A tryptophan set in a helix, next to a glycine, is the most distinctive residue of this site on a bacterial HicB-like antitoxin domain-containing protein. The site takes in that helix, nearby strands and their loops, and the binder is a 125-residue nanobody. Every structure and binding effect described here is computed, not measured.

Target sequence: MNEPHYHINLFWSGEDQCWIADVPDLKPCSAHGDTRSEAIANINDAIQGWLETASERGMPIPEPRYRPAIYA

Starting nanobody: DVQLVESGGGLVQPGGSLRLSCAASGFTFSTYAMGWFRQAPGKEREFIGAISWNGRNTYYAVSEKGRFTISRDNSKNTLYLQMNSLRPEDTAVYYCAAQPAGIFRPRSESTYDYWGQGTLVTVSS

Structure prediction before any mutation:
């Protein structure tokens, strides 16, 4: 089954000294990594966990609605 | 109420093996990522490793590479830490901790909602 096309924010956290990936349409859903690639791999896993948890609990799956500043 | 209870600690000889368990209750275990930490006397608590909510992904501290294995059994609400080739410097109190679903930030202690009381592991002759 294809995963909805969620937006992912990826940024450096000076406090944590790592890359953080965050999914604004899934609250909360975030992951970190020592590299950008690792953070993306970890957020993909976190998205799957969020969606499977929502399914187990009978919660609706949010549609991708987030619009970054350059989307329009 | 939420409880995380570690067990399986004790005295073990250098080179030996030990399996720690962390029994969870009071929350939906299968929706949480879990981590292991330890604190040696006089030292700061250090991250050992973590496992995702469904057990498909693990992340280990570089210093523990190849000696420790994290697993979980969601049907028994239990987290495990298999420790092999133990050394005296592994002597510490070992803690399990839980992160909510949708978060996998293993090293960020502030993202863990629940912590166990700890189990002591002593590695000496």
């Amino acid at each position: 089954m294809n995963e909805p096309h969620y937006h992912i924010n990826l940024f450096w956290s000076g406090e944590d000294q790592c890359w953080i990936a965050d999914v604004p349409d899934l609250k909360p859903c975030s992951a970190h990594g020592d590299t950008r690639s690792e953070a993306i791999a970890n957020i993909n896993d976190a998205i799957q966990g969020w969606l499977e948890t929502a399914s187990e609990r009978g919660m609706p799956i949010p549609e991708p609605r987030y619009r970054p500043a350059i989307y329009a | 109420d939420v409880q995380l209870v570690e067990s399986g600690g004790g005295l073990v000889q250098p080179g030996g093996s030990l399996r720690l368990s962390c029994a969870a209750s009071g929350f939906t275990f299968s929706t949480y990522a879990m981590g292991w930490f330890r604190q040696a006397p006089g030292k700061e608590r250090e991250f050992i490793g973590a496992i995702s909510w469904n057990g498909r992904n693990t992340y280990y501290a570089v210093s523990e590479k190849g000696r420790f294995t994290i697993s979980r059994d969601n049907s028994k609400n239990t987290l495990y830490l298999q420790m092999n080739s133990l050394r005296p410097e592994d002597t510490a109190v070992y803690y399990c901790a839980a992160q909510p679903a949708g978060i996998f930030r293993p090293r960020s202690e502030s993202t863990y909602d629940y912590w166990g009381q700890g189990t002591l592991v002593t590695v000496s002759s």

Numbering is sequential along each chain and follows no antibody scheme. Each round mutates the incumbent, the best design so far, and is judged against it. The starting nanobody has no reliable modelled position on the target.

Round 1 pairs T31I in CDR1 with R105P in CDR3, and predicted binding is essentially unchanged. Neither design can be placed with confidence, so there are no contacts to interpret. The start remains the incumbent.

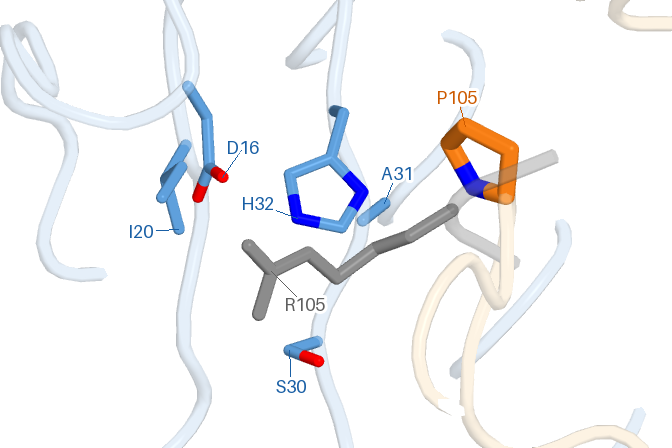
R105P near target Asp16, Ile20 and His32, with the old side chain gray, the new one orange and target residues blue. Throughout, dashed lines are the polar contacts of just the one model drawn; the text counts only contacts that most of the models share.

Round 2 combines N57R in CDR2 with G102Y in CDR3, and predicted affinity rises. A defined pose appears. Binder Arg57 lies against the target helix at Ala41 and Asp45, forming a salt bridge with the latter. Tyr102 nestles among target Pro28, Cys29, Trp50 and Thr53, a largely nonpolar patch suited to an aromatic ring, while its backbone hydrogen-bonds to that of Ser30. This round cannot divide the credit, and both mutations are carried forward.

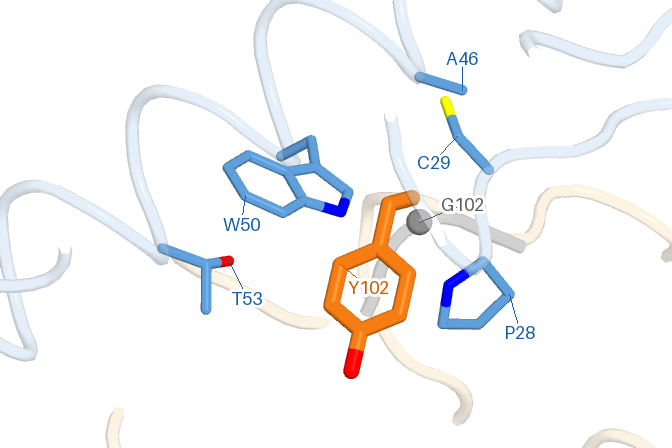
G102Y among target Pro28, Cys29, Trp50 and Thr53.

Round 3 makes Y102H, and the modelled interaction gets weaker. The pose becomes uncertain, perhaps because the smaller, more polar histidine covers target Pro28 and Trp50 less well. Tyr102 stays.

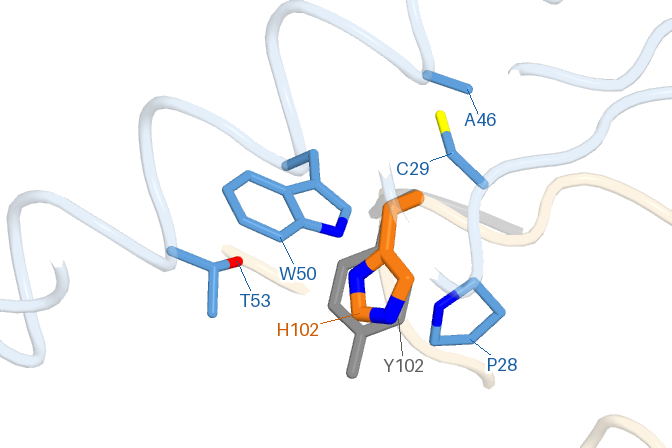
Y102H among target Pro28, Cys29, Trp50 and Thr53.

In round 4, F104W in CDR3 is expected to help. Like phenylalanine, tryptophan pairs its backbone with target strand residues Ser30 and His32 and touches Asn42, but it also reaches Ala31. The larger ring probably fills the space between strand and helix better. Binder Arg105 shifts from target Ala31 to His32, gaining a hydrogen bond, while binder Pro106 leaves His32. Trp104 joins the incumbent.

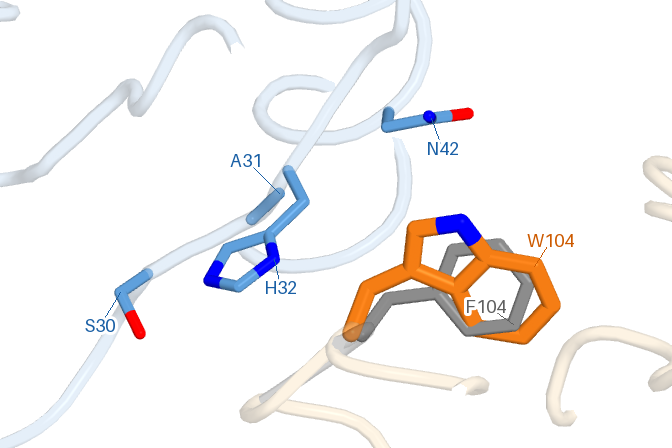
F104W beside target Ser30, Ala31, His32 and Asn42.

Round 5 brings A101D and R107G into CDR3, and predicted affinity falls sharply. In the incumbent, Ala101 rests on target Gly49 and Arg107 forms a salt bridge with target Asp34. The variant has no dependable pose and is dropped. Crowding a carboxylate against the helix, removing the charge pair, or both could be responsible.

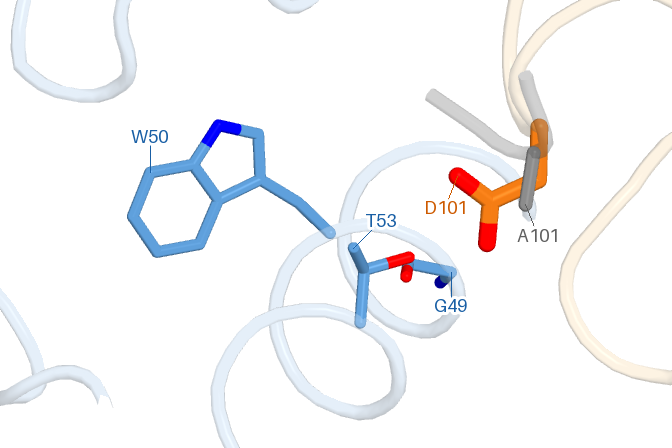
A101D laid onto the earlier design's pose, near target Gly49, Trp50 and Thr53.

With T31N in round 6, predicted binding is reduced. This CDR1 position trades contact with target Glu52 for Thr53. Elsewhere, binder Tyr59 loses its hold on target Asp34, and binder Arg105 its hydrogen bond to target His32. Those indirect losses may matter more than the local swap. Thr31 is retained.

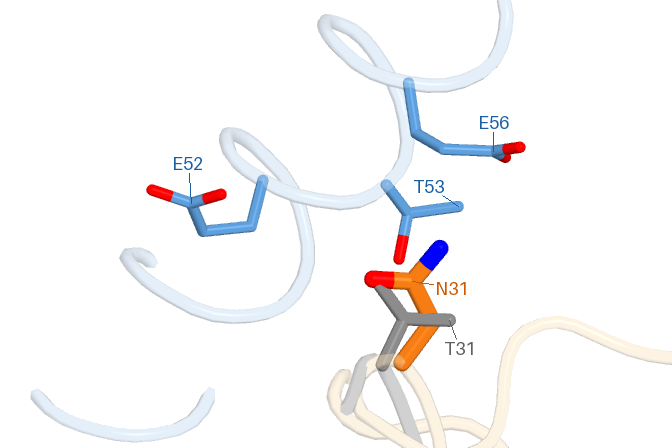
T31N near target Glu52, Thr53 and Glu56.

Round 7 makes W53Y and R57Y in CDR2, and the modelled interaction gets much weaker. The incumbent's Trp53 lies across target Gln48, Gly49 and Glu52 and hydrogen-bonds to the backbone of Asp45, the salt-bridge partner of binder Arg57. With both helix contacts altered, no convincing pose remains. Neither mutation can be blamed alone, and neither is kept.

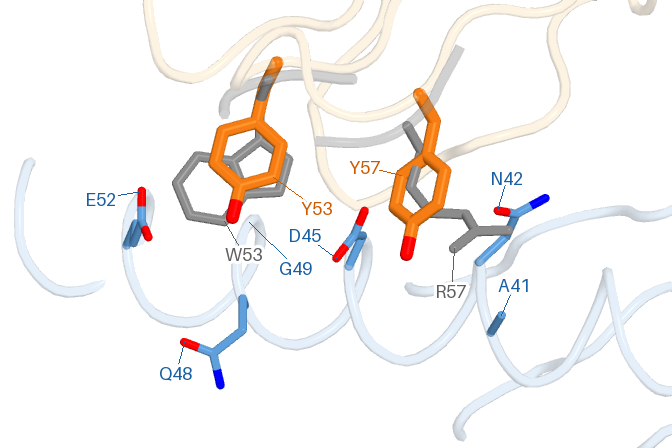
W53Y and R57Y along target Ala41, Asp45, Gln48, Gly49 and Glu52.

In round 8, I103N in CDR3 is expected to hurt badly. Isoleucine leans on target Pro28, whereas asparagine hydrogen-bonds to Ser30, and binder Arg105 loses contact with target His32. The new polar bond apparently cannot repay the lost hydrophobic packing, so Ile103 stays.

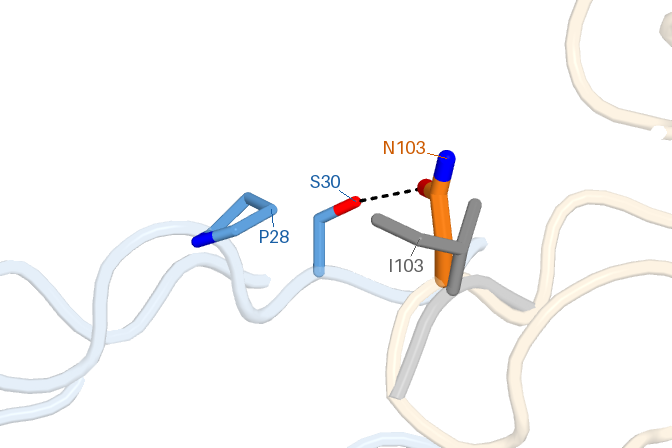
I103N beside target Pro28 and Ser30.

Round 9 couples Y102K with R105S, and predicted binding is greatly reduced. The variant cannot be placed reliably and is discarded. It gives up both the ring against target Pro28 and Trp50 and the arginine that bonds to His32. Lysine seems ill suited to a nonpolar patch, though its effect is not isolated.

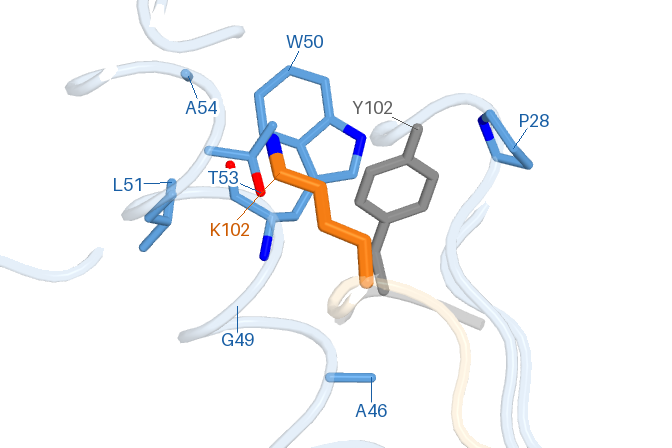
Y102K laid onto the earlier design's pose, near target Pro28, Trp50 and Thr53.

Round 10 tries W104T, and predicted affinity falls steeply. The pose is no longer well defined. Threonine could in principle make the same backbone bonds, but it is probably too short to span target Ala31 and Asn42. Trp104 remains.

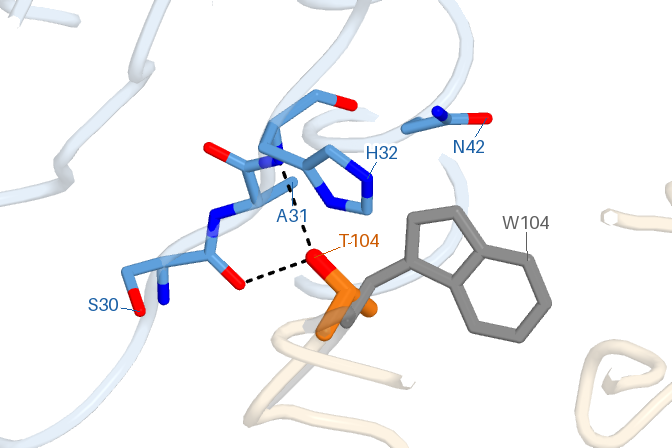
W104T beside target Ser30, Ala31, His32 and Asn42.

Round 11 applies the reversion R57N, and the modelled interaction gets weaker. Asparagine hydrogen-bonds to target Asn42 but forfeits the Asp45 salt bridge and the packing against Ala41 and Asp45. Binder Tyr59 and Arg105 also lose contacts. Binder Arg57 is kept: it contributes in its own right, plausibly through reach and charge, although a pose survives without it.

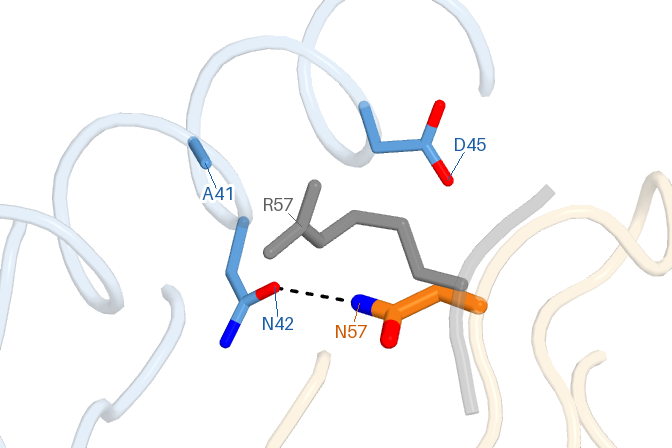
R57N near target Ala41, Asn42 and Asp45.

In round 12, Y59H in CDR2 and W104L in CDR3 are together expected to hurt severely. The incumbent's Tyr59 touches and hydrogen-bonds to target Asp34, in a loop just beyond the strand that Trp104 engages. Shrinking both side chains leaves the nanobody's placement uncertain, with each mutation's share unresolved. Both are dropped.

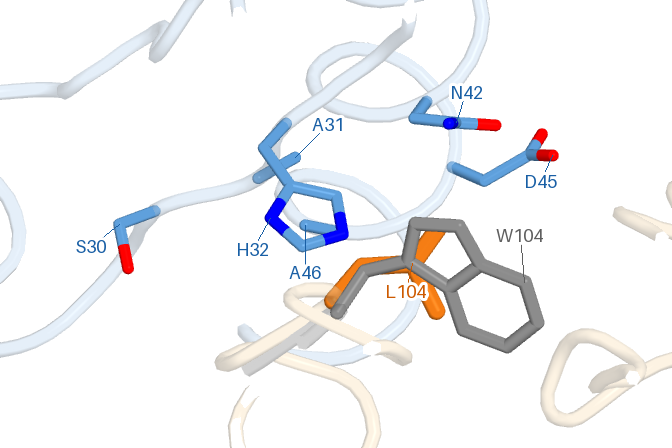
W104L with target Ser30, Ala31, His32, Asn42, Asp45 and Ala46.

Round 13 makes W53F, and predicted affinity falls a long way. Phenylalanine still covers target Gln48, Gly49 and Glu52, but it has no ring NH to donate to the Asp45 backbone. Binder Tyr59 also loses its packing against target Asp34. The missing hydrogen bond and smaller ring are likely causes, and Trp53 stays.

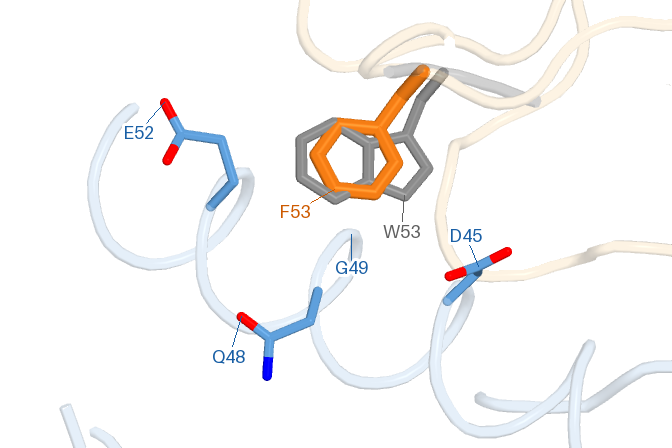
W53F along target Asp45, Gln48, Gly49 and Glu52.

With Y32V in CDR1 in round 14, predicted binding is reduced. The tyrosine only grazes the target's own Arg57, valine makes no lasting contact, and binder Thr31 moves from target Glu52 to Glu56. These small changes do not readily explain the loss. The incumbent stands.

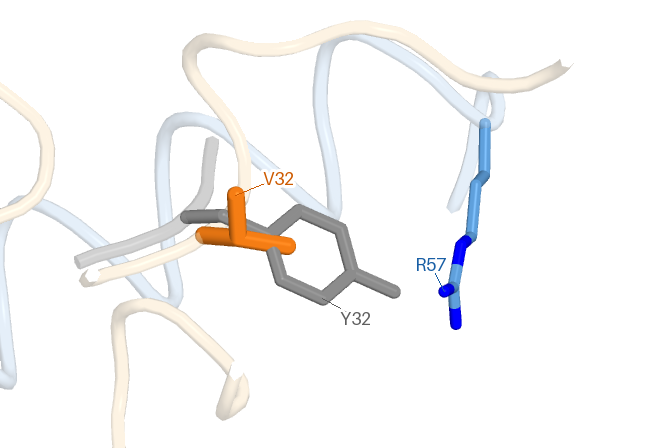
Y32V near target Arg57.

Round 15 tests W104L alone, and the modelled interaction gets far weaker. Leucine preserves the backbone bonds to target Ser30 and His32 and the Ala31 contact, but touches Asp45 and Ala46 in place of Asn42. Binder Tyr59 swings from target Asp34 to Asn42, and binder Thr31 leaves target Glu52. Strand pairing thus seems insufficient without a large aromatic side chain, and Trp104 is retained.

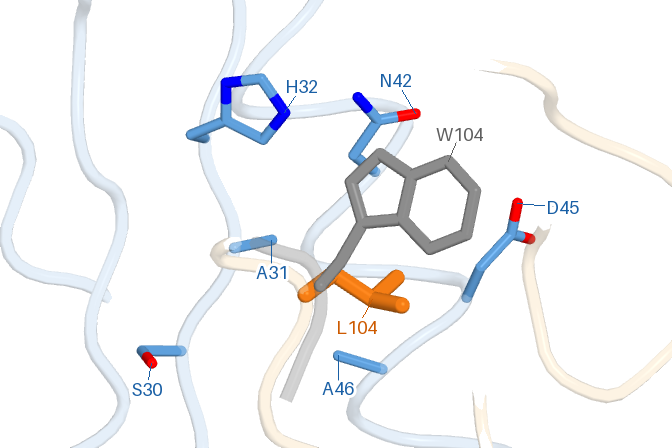
W104L beside target Ser30, Ala31, His32, Asn42, Asp45 and Ala46.

Round 16 introduces S108R in CDR3, and predicted affinity rises. Serine has no consistent partner, whereas arginine forms salt bridges with target Glu15 and Asp16. Binder Pro106 regains target His32 as binder Arg105 loses its hydrogen bond there. A long, positive side chain appears to bring this acidic loop within reach, and Arg108 is carried forward.

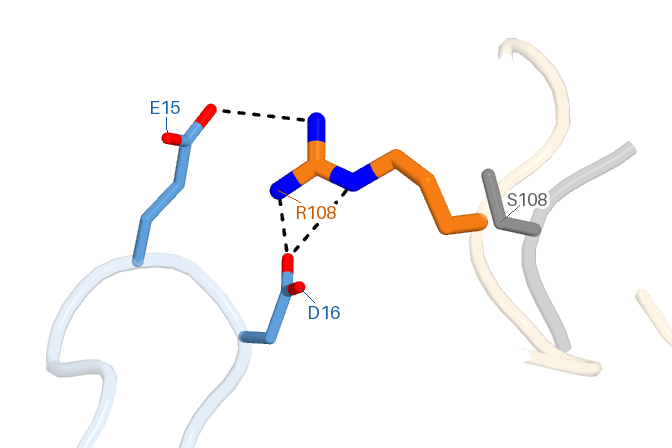
S108R near target Glu15 and Asp16.

The best design overall carries N57R, G102Y, F104W and S108R. Its predicted binding is greatly improved over the start, with moderate confidence in the modelled interface.

Final sequence: DVQLVESGGGLVQPGGSLRLSCAASGFTFSTYAMGWFRQAPGKEREFIGAISWNGRRTYYAVSEKGRFTISRDNSKNTLYLQMNSLRPEDTAVYYCAAQPAYIWRPRRESTYDYWGQGTLVTVSS

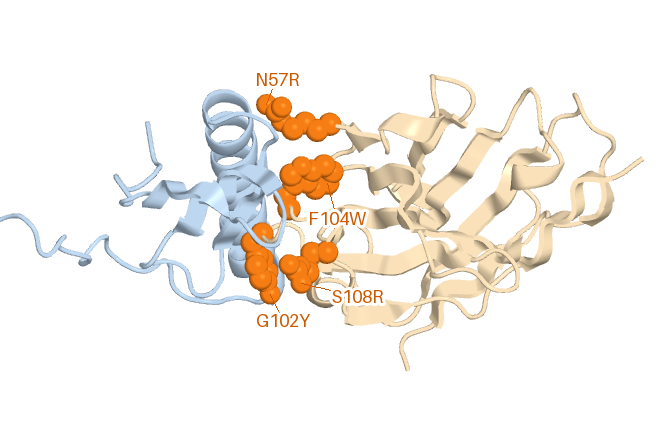
The final complex, with the target pale blue, the binder pale orange and side chains that differ from the start as orange spheres.

The predictions favor a CDR3 that pairs its backbone with the target strand at Ser30 and His32 and surrounds that pairing with bulky side chains. Binder Tyr102 sits against target Pro28 and Trp50, binder Ile103 against Pro28, and binder Trp104 between target Ala31 and Asn42. Along the helix they favor Trp53 with its hydrogen-bond donor, the long Arg57 and probably the small Ala101 on the binder side.

Positive charge is favored opposite target Glu15 and Asp16. In the final model, binder Arg108 pairs with both, Arg105 pairs with Asp16, and Arg107 bonds to the Asp16 backbone. Individual charge pairs deserve caution, since this model no longer shows the earlier salt bridges of binder Arg57 and Arg107. Binder Tyr59 holds target Asp34 and binder Thr28 holds target Glu56, but neither is tested alone.

In the binder, the predictions argue against smaller or more polar replacements at positions 102 to 104, against giving up the indole at 53 or the arginine at 57, and against assuming that lightly engaged CDR1 residues such as Thr31 and Tyr32 are free to change.